Antibody variants against a bacterial HORMA domain protein

The target is a bacterial HORMA domain-containing protein from Streptomyces.

Target sequence: MTGRPWHAEWTFISASGVTTGTVDRARYFDIRAAIFEAADKSLRDPAHGETAKRDEPWKLLVGALYSEAMLSADETGTWHYKSPDGWANVTIRFTP

Starting antibody Fv, numbered sequentially along each chain: VH: EVQLQQSGAEIVRSGASVKLSCAASGFTINDYLMHWVKQRPEQGLEWIGWIYPRFGDTAYAPKFQGKATMTADTSSNTAYLQLSRLTSEDTAVYFCNGQQHRDSDDIFNYWGQGTTLTVSS VL: DVLMTQTPLSLPVSLGDQASISCRSSQSLLGSDGKNNLEWYLQKPGQSPKLLIYKASNRFSGVPDRFSGSGSGTDFTLKISRVEAEDLGVYYCFQNVGYPYTFGGGTKLEIK

In silico complex, binder last:
Amino acid sequence: MTGRPWHAEWTFISASGVTTGTVDRARYFDIRAAIFEAADKSLRDPAHGETAKRDEPWKLLVGALYSEAMLSADETGTWHYKSPDGWANVTIRFTP
Amino acid sequence: EVQLQQSGAEIVRSGASVKLSCAASGFTINDYLMHWVKQRPEQGLEWIGWIYPRFGDTAYAPKFQGKATMTADTSSNTAYLQLSRLTSEDTAVYFCNGQQHRDSDDIFNYWGQGTTLTVSS
Amino acid sequence: DVLMTQTPLSLPVSLGDQASISCRSSQSLLGSDGKNNLEWYLQKPGQSPKLLIYKASNRFSGVPDRFSGSGSGTDFTLKISRVEAEDLGVYYCFQNVGYPYTFGGGTKLEIK
Repeated sequence: MTGRPWHAEWTFISASGVTTGTVDRARYFDIRAAIFEAADKSLRDPAHGETAKRDEPWKLLVGALYSEAMLSADETGTWHYKSPDGWANVTIRFTP
Repeated sequence: EVQLQQSGAEIVRSGASVKLSCAASGFTINDYLMHWVKQRPEQGLEWIGWIYPRFGDTAYAPKFQGKATMTADTSSNTAYLQLSRLTSEDTAVYFCNGQQHRDSDDIFNYWGQGTTLTVSS
Repeated sequence: DVLMTQTPLSLPVSLGDQASISCRSSQSLLGSDGKNNLEWYLQKPGQSPKLLIYKASNRFSGVPDRFSGSGSGTDFTLKISRVEAEDLGVYYCFQNVGYPYTFGGGTKLEIK
């Protein structure tokens, strides 16, 4: 394989706009880091340069990436997440 | 080789504050979701919350909002739990726990040994 | 809050018996992946809790195959096919899908 078996793609929809992206990485840690950076960017208030507001939708994403996505027993290695408020849509795929 | 070493037992007066520590070795807490769990004598386990040290984010169970403050110092690789306005209800053993995937196909679950806190009147 | 109800509270056994512990949640524990976010822990006297089962039915590394987890949605069971002395202690179920994360009240496995 390519040595980068982890794939992620995301869409974050907030009041400040839409953030999308994709990455391929060798380790799940690197996938999680990329998603967190994108989520953080999506929540920043660019007018003030302030830290992203991290309320319950953020905390749910963090919990899911730590408990659900990596530990999925799905043979395809595919995990889909949609936040309750519509902010986050994330797909993670593992292809050995 | 992976260890979570918690600070020693504490006896603290009612109304005071205490700060408990959980020092990690064999991994970097920056990449872990670090949990704190309370266990009163002869009672069950209660989840206090988690901290994600990379961003400093926390989630708390509602009953610990205002009671507990979780922090982390990534330079010393140590997570902290501060408990304020102590009462006899805070007398308990406090555990830290880290869960992390070390590589793409493994799961790790590590607990500290627990710190006994006794609140005296 | 997701209420986690364990039964029985105490389970006296003889060594070699089969043991069965129930955990019922007030809400479904299915995550966004359709997997049940239910864990089982064992706490032996004077020790920290240890993970036995994750995602309702997967044994954690090093856990003997006499332990098995089953169930879905709101009803979960931990079974021990032949109880050994090292299995004695308090068993907790735990959910990590809804905030706050919650433990069951515990089931003490003890000798008759």

All structures and effects described here come from a model that predicts structure, and no binding was measured.

The first variant is heavy-chain p.Leu33Met, and predicted binding is reduced. The original leucine lies against the target's Tyr66 and hydrogen-bonds to it through its backbone. With methionine, the model finds no reliable placement for the antibody. A longer, more flexible side chain may support that aromatic ring less well. The starting design remains the running best.

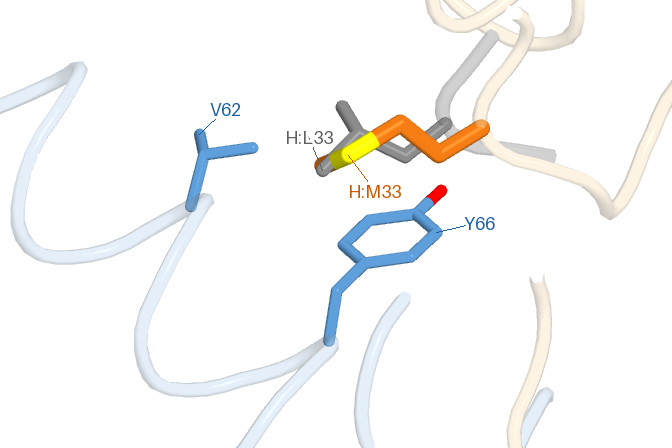
Heavy-chain p.Leu33Met beside target Val62 and Tyr66, with the old side chain gray, the new one orange and target residues blue. Here and below, any dashes link polar atoms that lie close in one sampled model; the discussion ignores those that don't recur across predictions.

Heavy-chain p.Gln100Lys brings a large predicted loss. The glutamine, in CDR-H3, rests on the target's Phe29, whereas the lysine version has no well-defined binding position. A positive charge may be unwelcome beside that ring and the nearby target Arg32. Glutamine stays.

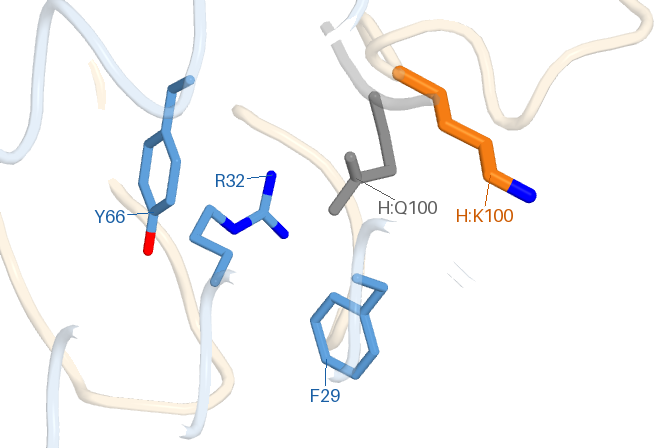
Heavy-chain p.Gln100Lys with target Phe29, Arg32 and Tyr66.

Heavy-chain p.Gln100Leu + light-chain p.Gly31Lys + p.Asp33Ser + p.Val97Leu is predicted to bind far worse. Before these changes, light-chain Gly31 and Val97 only graze the target, while light-chain Asp33 touches target Trp79 and sits close to the like charge of target Glu68. Removing that charge looks sensible, but the heavy-chain glutamine on target Phe29 is replaced too. The resulting complex is too uncertain to single out a cause, and nothing is kept.

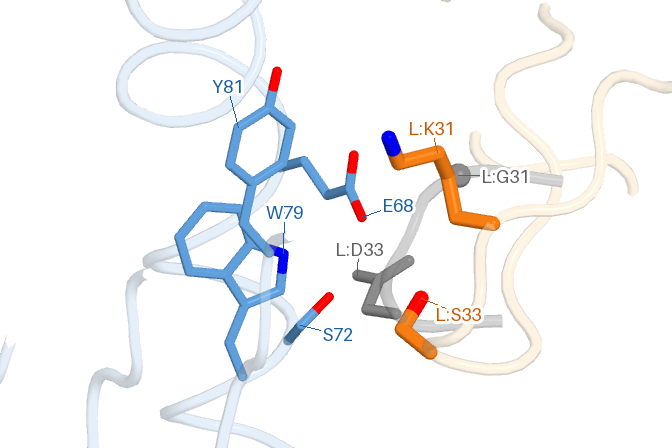
Light-chain p.Asp33Ser and p.Gly31Lys with target Glu68, Ser72, Trp79 and Tyr81.

With heavy-chain p.Tyr52His, predicted binding is improved. The CDR-H2 tyrosine sits against target Phe36 and Tyr66. Histidine keeps both, adds contact with target Val62 and hydrogen-bonds to Tyr66. Its smaller ring probably suits the site by preserving aromatic packing while offering a polar partner at the right distance. Elsewhere, heavy-chain Phe55 reaches target Asp40, and heavy-chain Asp31 loses its backbone bond to Tyr66. This variant becomes the running best.

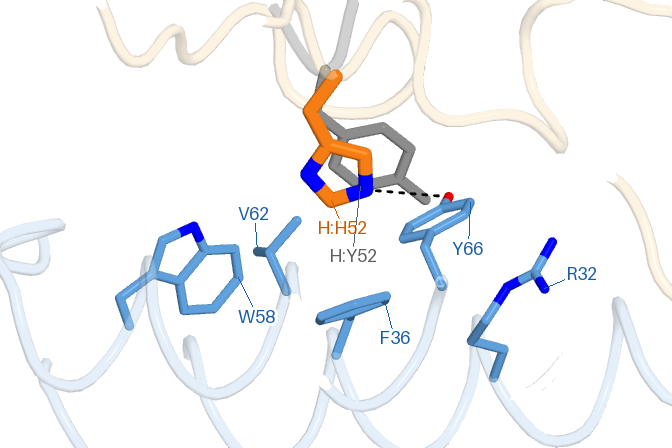
Heavy-chain p.Tyr52His among target Arg32, Phe36, Trp58, Val62 and Tyr66.

Predicted affinity is much lower for heavy-chain p.Gln100Phe + light-chain p.Tyr101Asn, and the pair is dropped. The glutamine had leaned on target Phe29, and the tyrosine had only brushed target Gly63. Phenylalanine could in principle stack on Phe29, but no convincing complex emerges. Lysine, leucine and phenylalanine at heavy-chain 100 have now all accompanied losses, which suggests a preference for the neutral amide, although only lysine was tested alone.

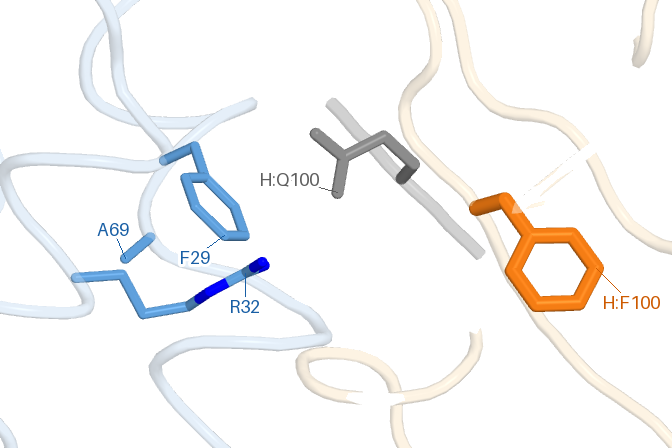
Heavy-chain p.Gln100Phe near target Phe29, Arg32 and Ala69.

Heavy-chain p.His52Trp + p.Asp57Met + p.Thr58Trp + p.Arg102Trp gives a large predicted loss. In the running best, the first three positions hydrogen-bond to target Tyr66, Trp58 and Lys59 respectively, the last through the binder's backbone, while heavy-chain Arg102 has no lasting contact. The variant cannot be placed with confidence. So much added bulk may crowd a closely fitted surface, and the set is discarded.

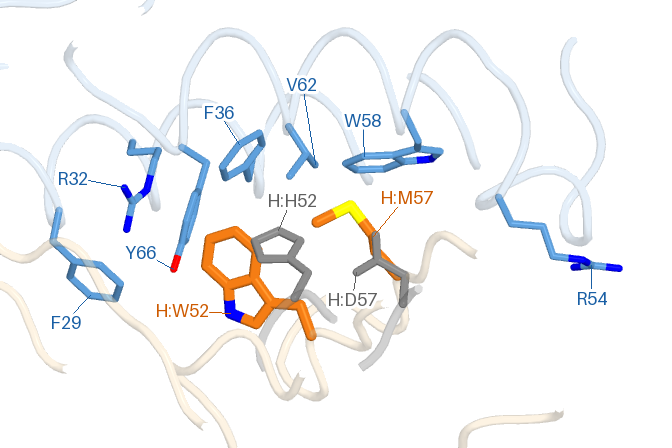
Heavy-chain p.His52Trp and p.Asp57Met with target Phe36, Arg54, Trp58, Val62 and Tyr66.

For heavy-chain p.Asp31Val + p.Asp103Tyr + p.Ile107Arg + light-chain p.Tyr54Arg, predicted binding is sharply reduced. Heavy-chain Asp31 had met target Phe29 and Arg32, and heavy-chain Asp103 had lain against target Arg27. The isoleucine and tyrosine had both touched target Met70. Removing acids near arginines and putting positive charges beside a methionine could each be costly, but the model settles on no arrangement that would tell them apart. The running best stands.

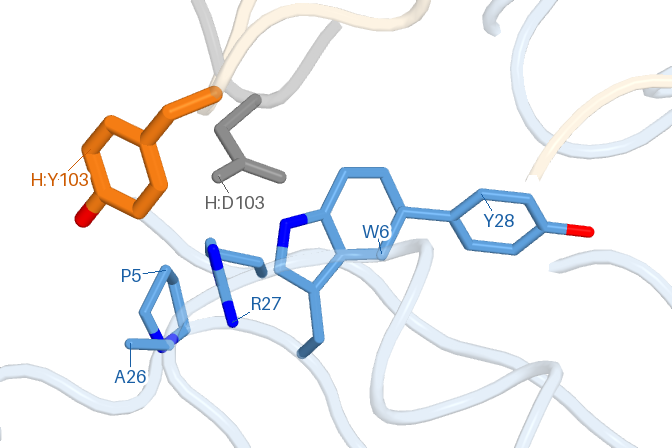
Heavy-chain p.Asp103Tyr near target Trp6, Ala26, Arg27 and Tyr28.

Heavy-chain p.Phe55Ile + p.Asp105Tyr + light-chain p.Ser32Arg + p.Tyr99Leu is predicted to bind much worse, and the antibody shifts on the target. Heavy-chain Phe55 had spanned target Phe36, Asp40, Arg54 and Trp58, of which isoleucine retains only Trp58. The light-chain leucine still touches target Lys59 and Leu60 but lacks the tyrosine's hydrogen bond to the Lys59 backbone. The new tyrosine finds target Asp74 and Phe94, and the arginine meets target Lys82 where serine met Tyr81. These new contacts apparently fail to compensate, and the changes are set aside.

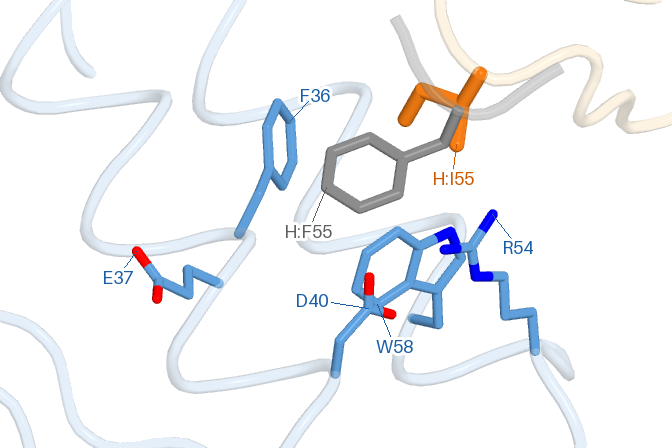
Heavy-chain p.Phe55Ile with target Phe36, Asp40, Arg54 and Trp58.

Heavy-chain p.Leu33Ile + light-chain p.Ser32Glu has far lower predicted affinity. Isoleucine holds on to target Tyr66 but loses the leucine's contact with target Val62. Glutamate gives up the serine's contact with target Tyr81 and scarcely reaches target His80. Either change could be responsible, though the earlier methionine result also suggests that leucine's shape matters at heavy-chain 33. Neither is carried forward.

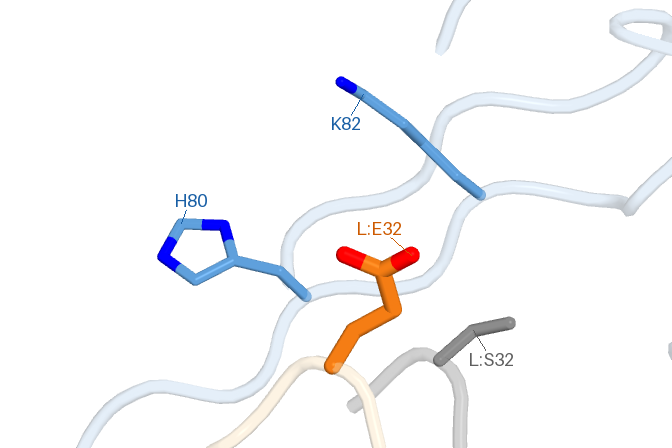
Light-chain p.Ser32Glu near target His80 and Lys82, with the old binder laid onto the new pose.

Light-chain p.Tyr101Phe produces a large predicted loss. This CDR-L3 tyrosine makes only glancing contact with target Gly63, yet removing its hydroxyl leaves the antibody without a dependable placement. The target contacts do not explain this. The hydroxyl may help organize the antibody's own loops, and tyrosine is retained.

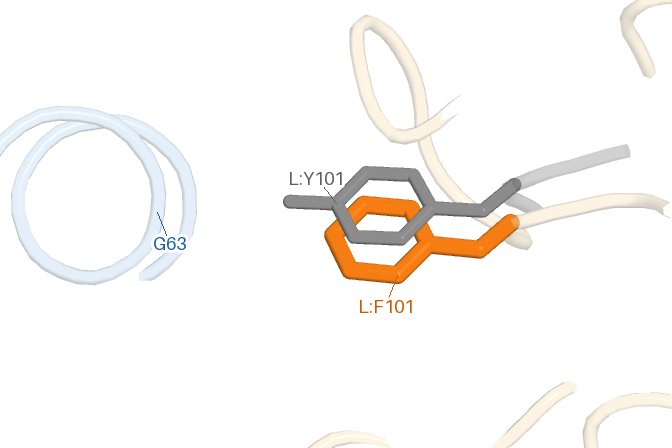
Light-chain p.Tyr101Phe beside target Gly63.

Heavy-chain p.Asp57Asn + p.His101Gln yields a predicted gain. Asparagine preserves the aspartate's hydrogen bond and packing with target Trp58, though it lets go of target Arg54. The histidine had only skimmed the target, whereas glutamine settles against target Tyr28 and Met70 and bonds to target Arg32 through its backbone. Heavy-chain Asp31 and Gln99 also gain hydrogen bonds to target Tyr66, while Asp31 loses its bond to Arg32. A flexible glutamine may help CDR-H3 seat itself, but the two changes were not tested separately. Both enter the running best.

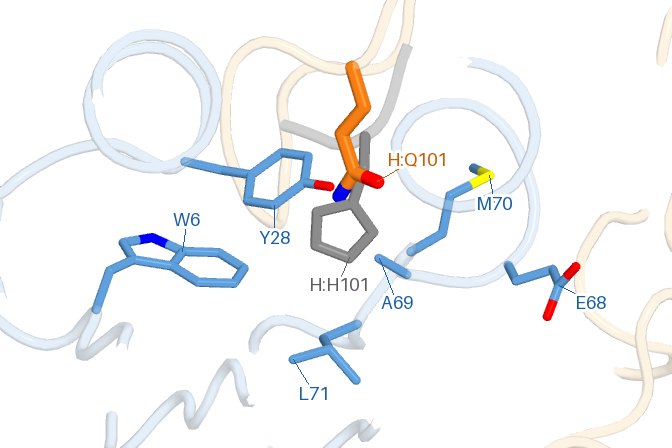
Heavy-chain p.His101Gln with target Tyr28, Ala69, Met70 and Leu71.

After heavy-chain p.Phe55Arg, predicted binding is greatly reduced. The phenylalanine nestles against target Phe36 and Trp58, and with arginine the model cannot locate the antibody reliably. Together with the earlier isoleucine variant, this suggests that the patch prefers a flat, uncharged ring. Phenylalanine stays.

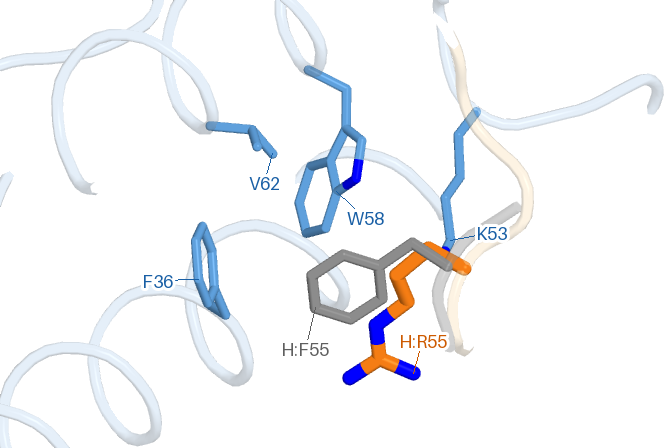
Heavy-chain p.Phe55Arg near target Phe36, Lys53, Trp58 and Val62, with the variant laid onto the earlier design's pose.

Heavy-chain p.Asn57Thr + p.Asp105Gln + light-chain p.Asn37Asp + p.Asn96Arg is predicted to bind far worse. The antibody moves, and none of the new residues keeps a consistent hold on the target. Gone are heavy-chain Asn57's hydrogen bond to target Trp58 and light-chain Asn96's contact with target Ser67, while CDR-H3 loses contacts with target Phe29 and Ala73. Threonine may be too short, arginine too bulky, or the aspartate repelled by target Glu68. The set is not adopted.

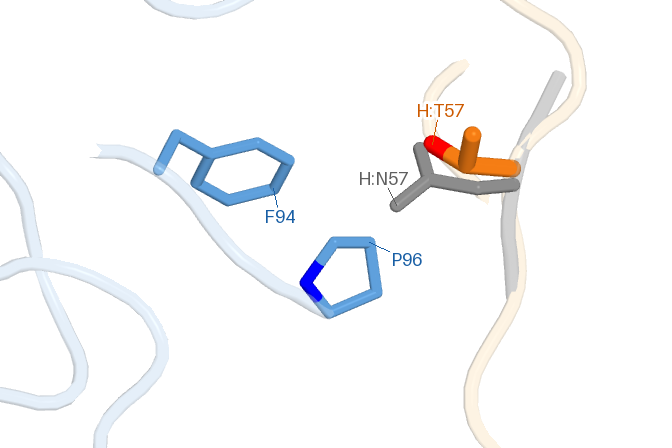
Heavy-chain p.Asn57Thr near target Phe94 and Pro96, with the old binder laid onto the new pose.

A large predicted loss follows heavy-chain p.Trp50Leu + p.Asp105Phe + light-chain p.Asn37Asp + p.Tyr99His. Heavy-chain Trp50 had covered target Lys59 and Val62, while light-chain Tyr99 had rested on target Lys59 and Leu60 and bonded to the lysine's backbone. The other two positions had made only faint contact. Shrinking both aromatics around Lys59 is a plausible cause, but the variant gives no trustworthy complex in which to check. The running best is unaltered.

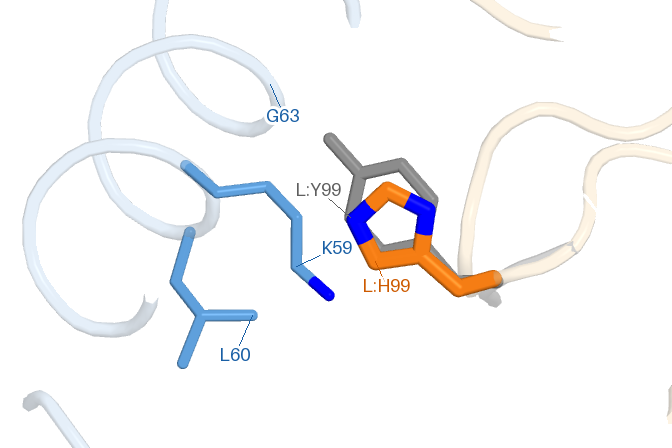
Light-chain p.Tyr99His near target Lys59, Leu60 and Gly63, with the variant laid onto the earlier design's pose.

With light-chain p.Pro100Arg, predicted affinity is much lower. Neither residue stays in contact with the target, so the effect is probably indirect. Neighboring light-chain Tyr99 trades its hydrogen bond to the target's Lys59 backbone for one to target Glu56, and heavy-chain Gln99 loses its bond to the target's Tyr66 backbone. Proline may hold CDR-L3 in a useful shape, and it is kept.

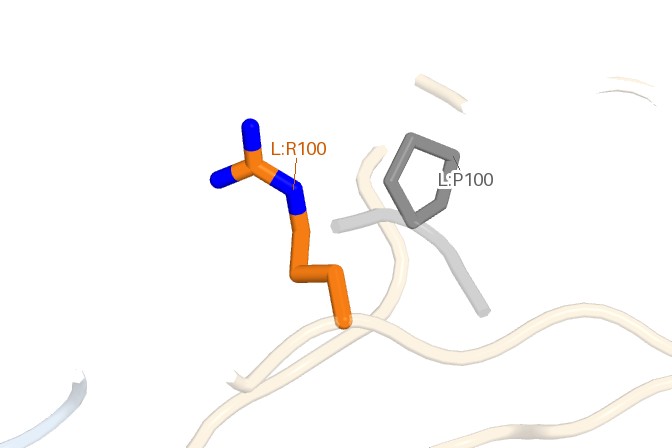
Light-chain p.Pro100Arg, with no target residue close enough to be drawn.

Heavy-chain p.Asn57Asp + p.Ser104Thr + p.Phe108Met + light-chain p.Asp33Asn is predicted to bind better. The restored heavy-chain Asp57 regains target Arg54 while keeping its bond to target Trp58. Threonine retains the serine's contacts with target Trp6, Ala73 and Phe94 and adds Leu71 and Ser72, perhaps helped by its extra methyl group. Light-chain Asn33 stays on target Trp79, reaches Leu71 and hydrogen-bonds to the backbone of Glu68, an acidic residue that should suit a neutral amide better than an aspartate. Heavy-chain 108 has no persistent target contact in either form. The credit cannot be divided, and all four changes are carried forward.

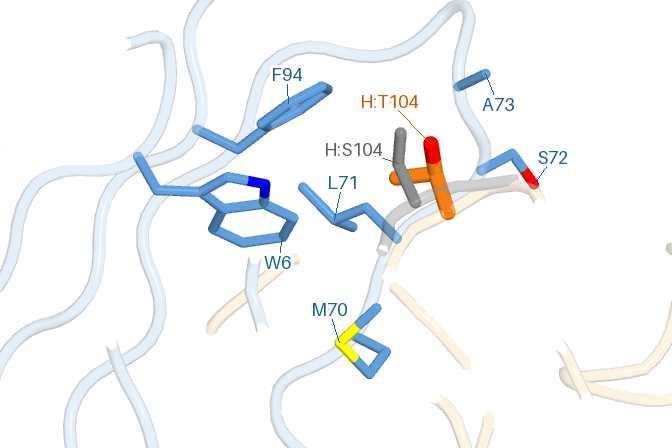
Heavy-chain p.Ser104Thr with target Trp6, Met70, Leu71, Ser72, Ala73 and Phe94.

That variant is the best overall, with a confidently modelled interface and much higher predicted affinity than the starting design. Its net changes are heavy-chain p.Tyr52His + p.His101Gln + p.Ser104Thr + p.Phe108Met + light-chain p.Asp33Asn.

Final sequence: VH: EVQLQQSGAEIVRSGASVKLSCAASGFTINDYLMHWVKQRPEQGLEWIGWIHPRFGDTAYAPKFQGKATMTADTSSNTAYLQLSRLTSEDTAVYFCNGQQQRDTDDIMNYWGQGTTLTVSS VL: DVLMTQTPLSLPVSLGDQASISCRSSQSLLGSNGKNNLEWYLQKPGQSPKLLIYKASNRFSGVPDRFSGSGSGTDFTLKISRVEAEDLGVYYCFQNVGYPYTFGGGTKLEIK

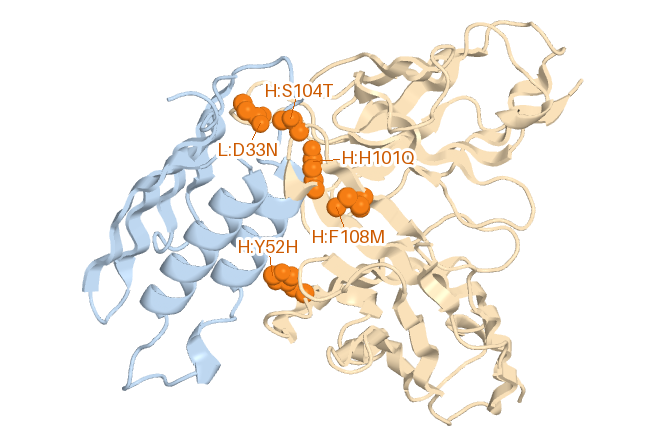
The whole final complex, with the target pale blue, the binder pale orange and side chains that differ from the start shown as orange spheres.

The predictions favor a binder that fits closely along the target helix running from Trp58 to Glu68. Target Tyr66 is best served by leucine at heavy-chain 33 and a small hydrogen-bonding ring, histidine, at heavy-chain 52. Aromatics cover the rest of this stretch: heavy-chain Phe55 on target Phe36 and Trp58, and heavy-chain Trp50 and light-chain Tyr99 around target Lys59. At heavy-chain 57, both aspartate and asparagine supply a hydrogen bond to target Trp58.

Elsewhere the predictions lean toward neutral polar side chains: glutamines at heavy-chain 100 and 101 near target Arg32 and Met70, threonine at heavy-chain 104 between target Trp6 and Phe94, and asparagine at light-chain 33 beside target Glu68. The support for the last three comes only from combined changes. The predictions argue against positive charge at heavy-chain 55 or 100 and, less directly, against crowding CDR-H2 or shrinking the aromatics around target Lys59. They also favor leaving light-chain Pro100 and Tyr101 alone, even though these make little or no contact with the target.